Interviewer: The starting design is a 70-residue minibinder against an XS domain-containing protein from Pentapetalae.

The target sequence is: MWPPMVVIMNTQLEQDENEKWLGMGNQELLDNFKDYEKDVKARHSYGPKGHRGMSVLIFESSVVGYMEAERLNKHFENEGTDRDAWDQSLRRILYYPGGQRQLYGYMATKRDLDFFNQHCQGKSKLKFELVSYHERVVNELKQMNENNQQLIWYKNKIAKEQMHSKALEESFTLVSQRLRKE

The binder starts as: SKQEKLIEQIEKIFNLVKIAASILNGEEVDDSKLPEAIERLKKMSDEELEKVLFELAAKRQRLFREFKRQ

Backbone model:
């Protein structure tokens, strides 16, 4: 699935004066994940009663972004706050003992994103592509081969600069030796 | 030098990615350079090997970005 996305649950806050649910803002949500990709984006699902308590983190459309999303998914699994904990808990823990909110999360699937988009239209809709691991592997190999030409260019440039620096050092040595003999 | 070490790491990782991809595709693999690493990769399931391939690709991409900053 591209871009890589992680679902974050329990992001609904309180109702406002119109009985619409409020939710965590983008920065408030993202502040919980500072140790991950710097440019992660947040989106929130809304419906007729306001915030639906479902948000997504959108990672970079790259292998780095995928691995960061997977690292976050693994974090939720290790903490016991993953999809199974959210779906099967009869008494979810919504707050830590200090009053800090307990977030749940898991790697997004097509079904999750279809649910997220249930009340969205047009530009509000999350856009994604389904790509198999095999297709992604092929595309990464192609991309790596292409940027390997950039690496070859950099290797040649460094070698040229080292040759130039060596030639300058040799010239300076010869000049210095001449001045001392005088 | 730091730049030359980064280049070596990037190239080594790319070679491992190519080897992992070849094993996934059932292709013949030249194991003369990295026999121990290739043996470990051959023991993996296809799912494990795909995850390792992505981990290596991400590591290479991070190193390449670091190299370009210098």
């Amino acid at each position: 699935m591209w871009p890589p996305m992680v679902v974050i649950m329990n992001t609904q806050l309180e109702q406002d004066e119109n009985e619409k649910w409020l939710g965590m803002g983008n920065q408030e949500l993202l502040d919980n994940f500072k140790d991950y990709e710097k440019d992660v984006k947040a989106r929130h699902s809304y419906g007729p009663k306001g915030h639906r308590g479902m948000s997504v983190l959108i990672f970079e459309s790259s292998v780095v972004g995928y691995m960061e999303a997977e690292r976050l998914n693994k974090h939720f699994e290790n903490e016991g706050t993953d999809r199974d904990a959210w779906d099967q808990s009869l008494r979810r823990i919504l707050y830590y003992p200090g009053g800090q909110r307990q977030l749940y999360g898991y790697m997004a699937t097509k079904r999750d994103l279809d649910f997220f988009n249930q009340h969205c239209q047009g530009k509000s809709k999350l856009k994604f592509e389904l790509v198999s691991y095999h297709e992604r592997v092929v595309n990464e190999l192609k991309q790596m081969n292409e940027n390997n030409q950039q690496l070859i260019w950099y290797k040649n440039k460094i070698a040229k600069e080292q040759m130039h620096s060596k030639a300058l050092e040799e010239s300076f040595t010869l000049v210095s030796q001449r001045l001392r003999k005088e | 030098s730091k730049q030359e070490k980064l280049i070596e790491q990037i190239e080594k990782i790319f070679n491992l990615v190519k080897i992992a991809a070849s094993i996934l595709n059932g292709e013949e693999v030249d194991d003369s350079k990295l026999p121990e690493a290739i043996e470990r990769l051959k023991k993996m399931s296809d799912e494990e090997l795909e995850k390792v391939l992505f981990e290596l690709a991400a590591k290479r991409q991070r190193l390449f970005r670091e190299f370009k900053r210098q």

How does it sit on the target?

Designer: It uses its first and third helices. Helix 1 lays Ile7, Ile10, Phe14 and Val17 along a target helix bearing Met144, Leu151 and Lys155. Helix 3 meets that helix too, along with a target patch formed by Val63, Val64 and Met67. All structures and outcomes here are computed predictions, plausible but not confirmed by measurement.

Interviewer: What does Ala21Met + Glu55Ala + Arg60Gln do to the binder?

Designer: It ranks worse than the start. Originally, Ala21 in helix 1 touches the target's Leu141, while in helix 3 Glu55 rests on target Met67, and Arg60 lies against target Met144 and hydrogen-bonds to Asn147. The variant has no reliable placement, and the blame cannot be divided among its replacements. The start remains the working design.

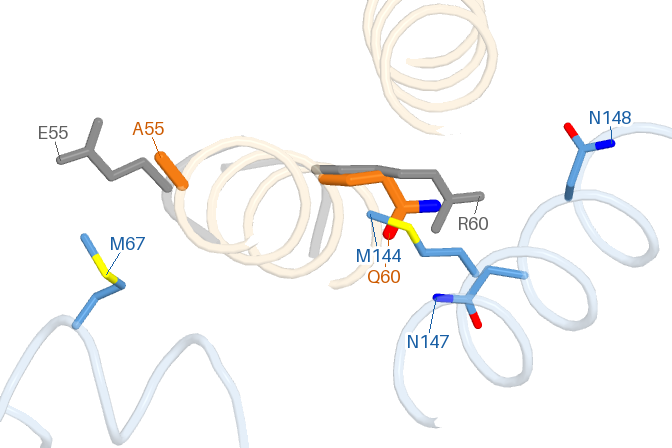
Arg60Gln and Glu55Ala near target Met67, Met144 and Asn147, with old side chains gray, new ones orange and target residues blue. The close-ups each come from a single predicted structure, whose polar contacts are dashed; a bond that most other predictions lack is treated as absent in the text.

Interviewer: How about Val17Tyr + Glu50Gln + Phe54Leu?

Designer: Predicted affinity is higher, and this becomes the working design. In helix 1, Tyr17 keeps valine's contact with target Met144 and also reaches Leu141. In helix 3, Gln50 stays on target Tyr133, while Leu54 trades phenylalanine's contacts with target Val63, Tyr133 and Arg136 for Tyr66. The new ring may cover more nonpolar surface, but no replacement can be credited alone.

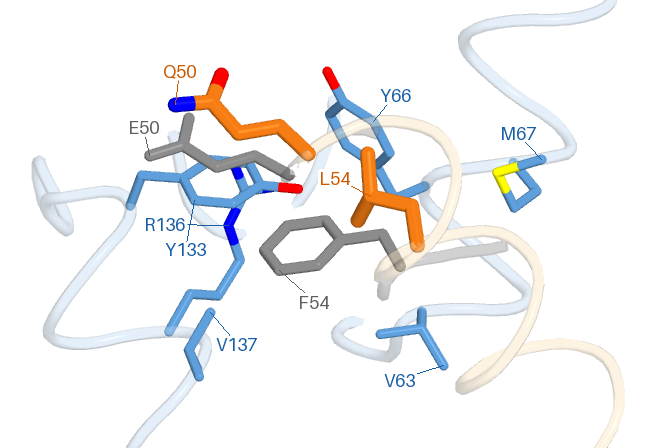
Phe54Leu and Glu50Gln beside target Val63, Tyr66, Tyr133 and Arg136.

Interviewer: What happens with Ala58His, in helix 3?

Designer: That variant ranks far worse. Alanine's methyl group sits against the target's Val63, and with histidine the binder has no dependable position. A bulky, polar ring probably cannot fit where the helices approach so closely.

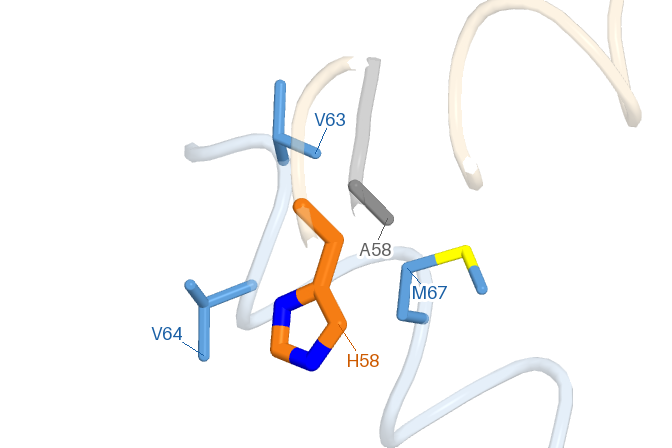
Ala58His with target Val63, Val64 and Met67.

Interviewer: And Gln50Leu, earlier in that helix?

Designer: Predicted affinity is essentially unchanged, so Gln50 stays. Leucine keeps the contact with target Tyr133 and adds His134. Other contacts appear nearby, but binder Arg60 loses a hydrogen bond to the backbone of target Met144. The position seems to accept either a polar or a greasy side chain.

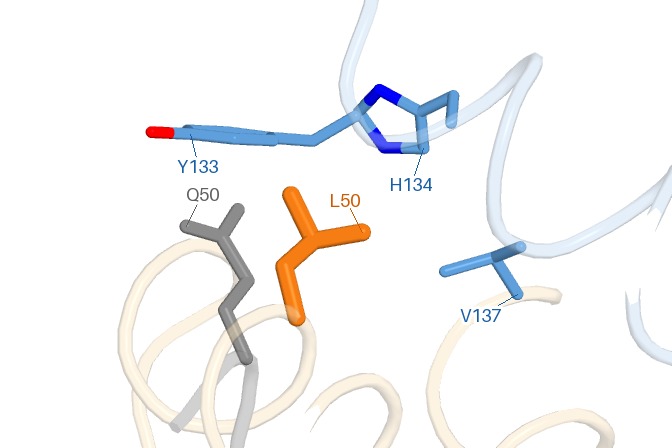
Gln50Leu next to target Tyr133, His134 and Val137.

Interviewer: What comes of Leu54Lys?

Designer: Much lower predicted affinity. Leu54 leans on the target's Tyr66, whereas the lysine variant cannot be placed with confidence. The likely cost is putting a charge, which prefers water, where a nonpolar side chain is sheltered.

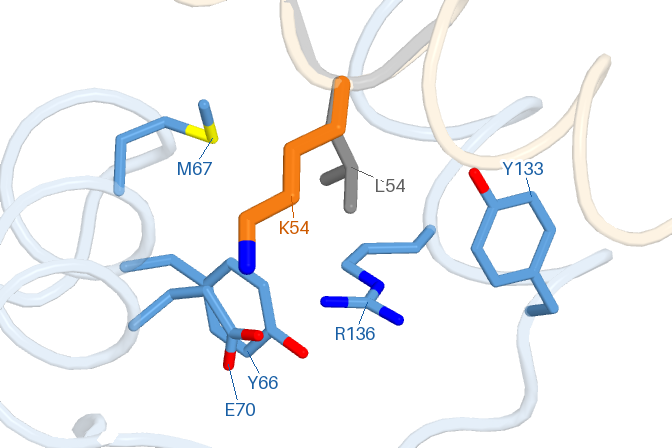
Leu54Lys overlaid on the working design's pose, near target Tyr66, Tyr133 and Arg136.

Interviewer: How does Leu24Ile + Leu53His + Phe64Leu fare?

Designer: It ranks far worse. In the working design, Leu24 in helix 1 contacts target Tyr133. In helix 3, Leu53 grazes target Tyr133 and Val137, and Phe64 covers target Asn147 and Leu151. No trustworthy arrangement emerges for the variant, so the contacts cannot show which replacement does the harm.

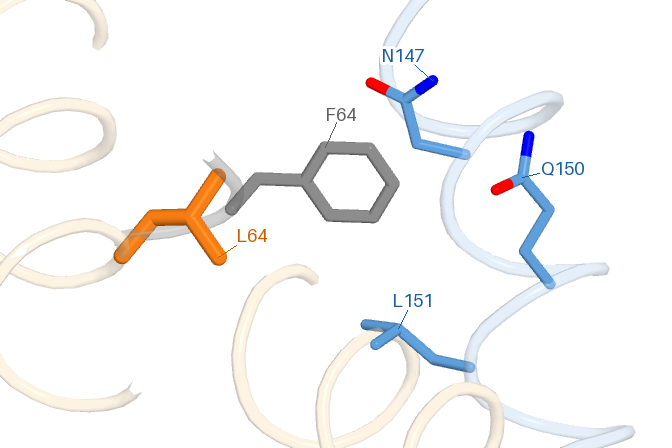
Phe64Leu superimposed on the working design's pose, with target Asn147, Gln150 and Leu151.

Interviewer: What about Ala57Asp, midway along helix 3?

Designer: Predicted affinity is far lower. Ala57 nestles against target Val63, and with aspartate the docking becomes uncertain. The larger side chain may lack room, and its negative charge near the target's Glu140 could add to the penalty.

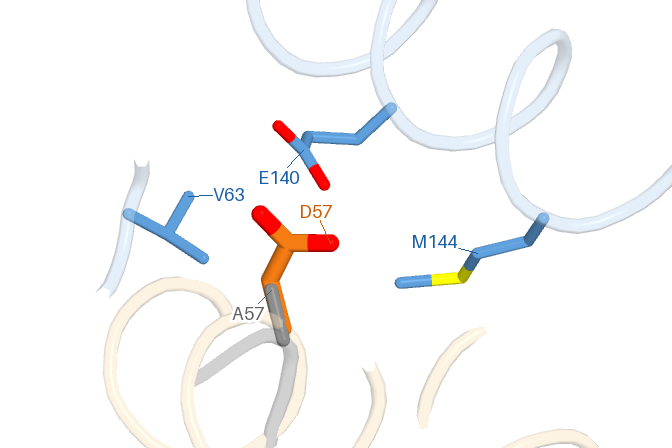
Ala57Asp laid over the working design's pose, among target Val63, Glu140 and Met144.

Interviewer: And Gln61Trp, a turn further on?

Designer: This ranks better, and Trp61 joins the working design. Glutamine touches the target's Val63 and Val64 and hydrogen-bonds to the latter's backbone. Tryptophan instead lies against target Gln143, Met144 and Asn147 and hydrogen-bonds to Glu140. Its broad ring and NH donor appear to suit this partly polar surface, outweighing hydrogen bonds lost by binder Arg60 and Lys68.

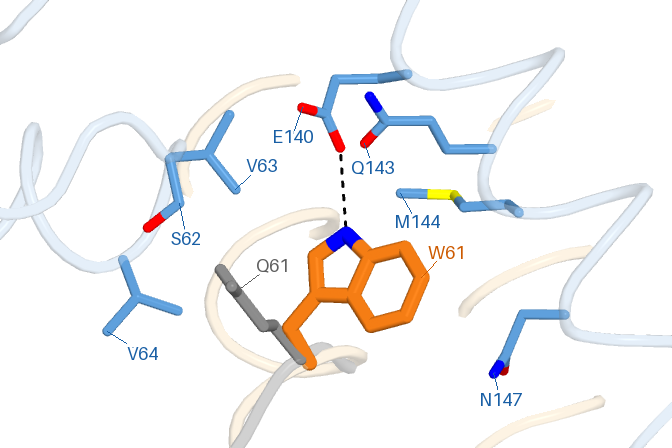
Gln61Trp with target Val63, Val64, Glu140, Gln143, Met144 and Asn147.

Interviewer: Where does Ile7Lys + Gln50Glu + Ala57Tyr land?

Designer: It ranks far worse, without a credible bound arrangement. Beforehand, Ile7 in helix 1 meets target Lys155, Gln50 meets target Tyr133, and Ala57 meets target Val63. Charge repulsion at position 7 and crowding at 57 are both plausible, but this variant cannot separate them.

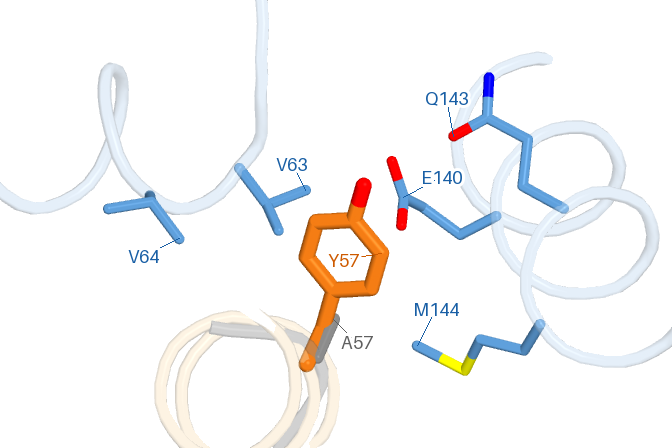
Ala57Tyr mapped onto the working design's pose, beside target Val63, Glu140 and Met144.

Interviewer: What is the effect of Arg62Gly, in helix 3?

Designer: Predicted affinity is lower. Arginine rests on the target's Val64 and forms a salt bridge with its Glu68. Glycine makes no lasting contact, and binder Ala58 also loses touch with target Val63. Those losses probably explain the drop, though glycine may loosen the helix as well.

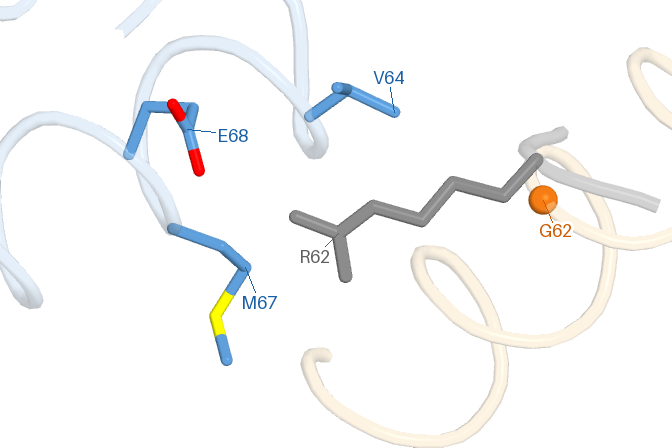
Arg62Gly facing target Val64, Met67 and Glu68.

Interviewer: How does Ile7Arg compare with the working design?

Designer: It ranks much worse. Arginine still lies against target Lys155, as isoleucine does, but brings a positive charge close to it. The salt bridge from binder Glu11 to that lysine disappears too. This suggests that the new side chain both repels the lysine and upsets its pairing.

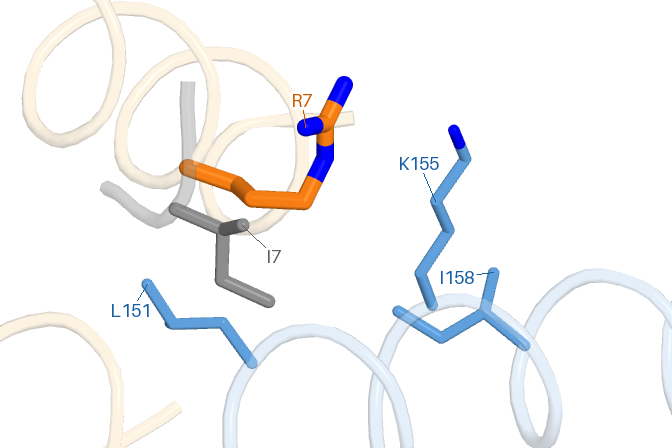
Ile7Arg alongside target Leu151, Lys155 and Ile158.

Interviewer: What does Ala58Val give?

Designer: A lower predicted affinity. Alanine here touches target Val63 and Met67, while valine shifts to Tyr66 and Met67. Binder Trp61 moves off target Met144 toward the Val63 patch, and binder Arg62 loses target Val64. Even modest extra bulk seems to disturb the neighbors.

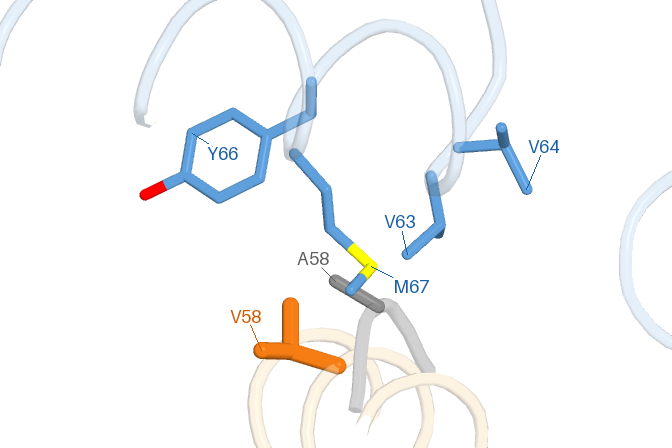
Ala58Val amid target Val63, Val64, Tyr66 and Met67.

Interviewer: And Ala21Phe, in helix 1?

Designer: The variant ranks better and becomes the working design. Alanine only brushes target Val137, whereas phenylalanine settles against Val137, Val138 and Leu141. The ring probably fills space over this hydrophobic patch, enough to offset contacts lost elsewhere with target Tyr133 and Leu151.

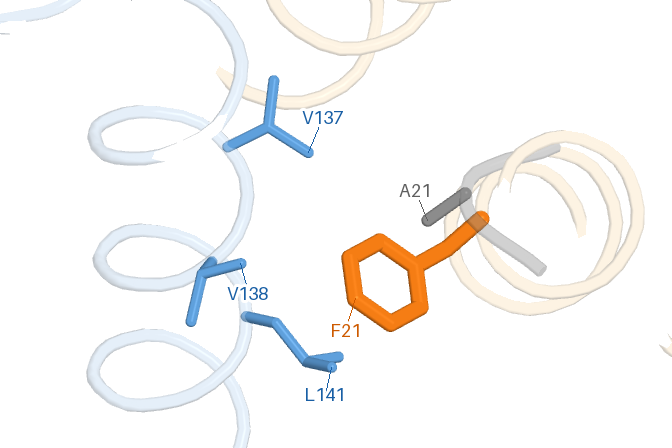
Ala21Phe with target Val137, Val138 and Leu141.

Interviewer: What follows from Ala57His?

Designer: Predicted affinity is much lower, and the binder's placement is unresolved. Ala57 is now enclosed by the target's Val63, Glu140 and Met144. Since aspartate, histidine and the combination containing tyrosine all fare badly, limited room is the simplest shared explanation.

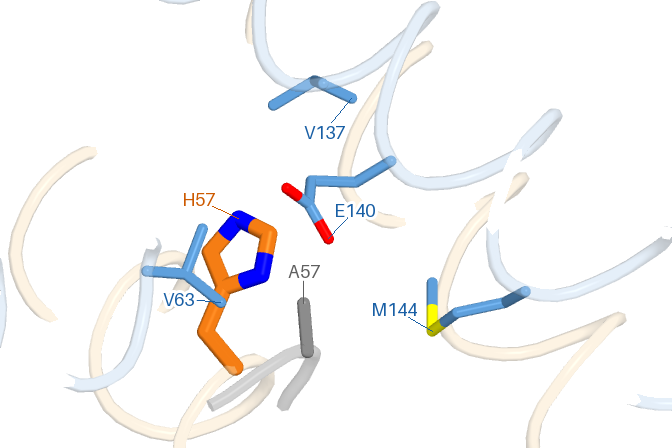
Ala57His overlaid on the working design's pose, near target Val63, Glu140 and Met144.

Interviewer: How about Ser1Met + Gln3Ala + Leu24Phe?

Designer: Together they rank far worse. Ser1, in the opening loop, has no stable partner. In helix 1, Gln3 touches target Ile158 and Leu24 just skims target His134. The variant yields no convincing complex, and these light contacts do not explain so large a drop.

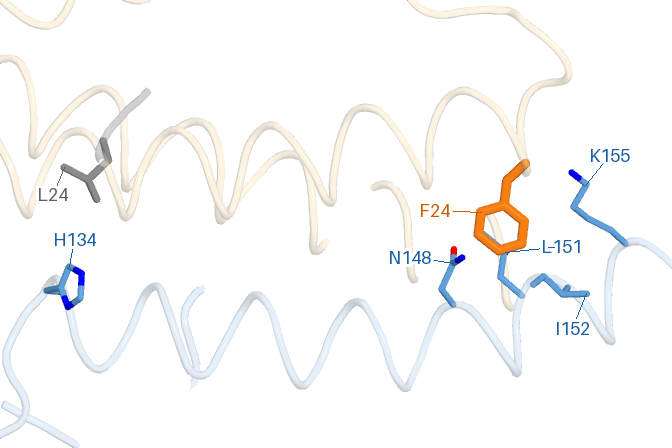
Leu24Phe superimposed on the working design's pose, with target His134, Asn148, Leu151, Ile152 and Lys155.

Interviewer: What does Phe67Met do, near the end of helix 3?

Designer: It ranks about the same, so Phe67 is kept. Both side chains lie against target Tyr154, and binder Phe64 picks up a contact with target Gln150. A flexible nonpolar chain apparently serves about as well as a ring here.

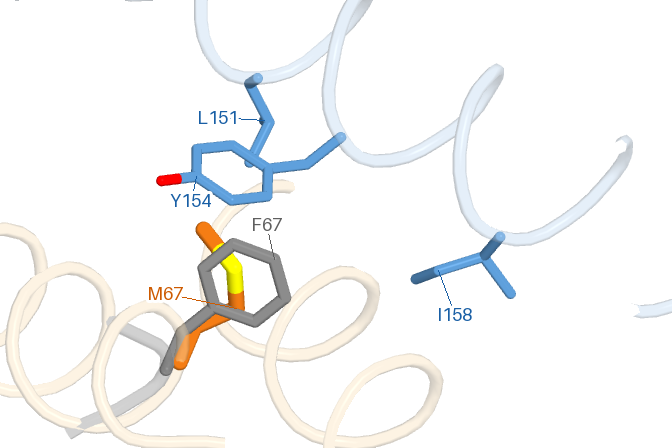
Phe67Met beside target Leu151, Tyr154 and Ile158.

Interviewer: Which design is best overall?

Designer: The one carrying Val17Tyr + Ala21Phe + Glu50Gln + Phe54Leu + Gln61Trp. It ranks far better than the start, and its interface is predicted with confidence.

Its sequence is: SKQEKLIEQIEKIFNLYKIAFSILNGEEVDDSKLPEAIERLKKMSDEELQKVLLELAAKRWRLFREFKRQ

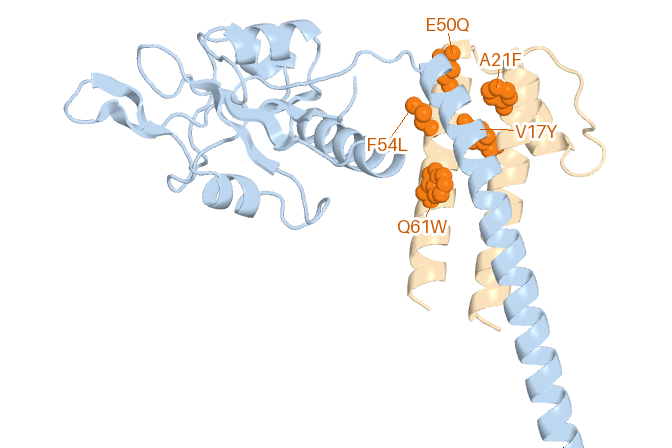
The whole final complex, with the target pale blue, the binder pale orange and side chains that differ from the start as orange spheres.

Interviewer: So what does this target want from a binder?

Designer: The predictions favor large, mostly nonpolar side chains along the target helix from Val137 to Asn147. Binder Phe21 covers the hydrophobic patch, and Trp61 combines packing with a hydrogen bond to target Glu140, each helping as a single replacement. Binder Phe14, Tyr17 and Leu54 also line the interface, though their individual gains are not established.

On the binder, the predictions also favor small alanines at 57 and 58, uncharged hydrophobic residues at 7 and 54, and Arg62 paired with target Glu68. Position 50 tolerates glutamine or leucine, and 67 phenylalanine or methionine. They argue against bulk at 57 or 58, an acid at 57, lysine at 54, glycine at 62, and a positive charge at 7, where binder Glu11 pairs with the target's Lys155.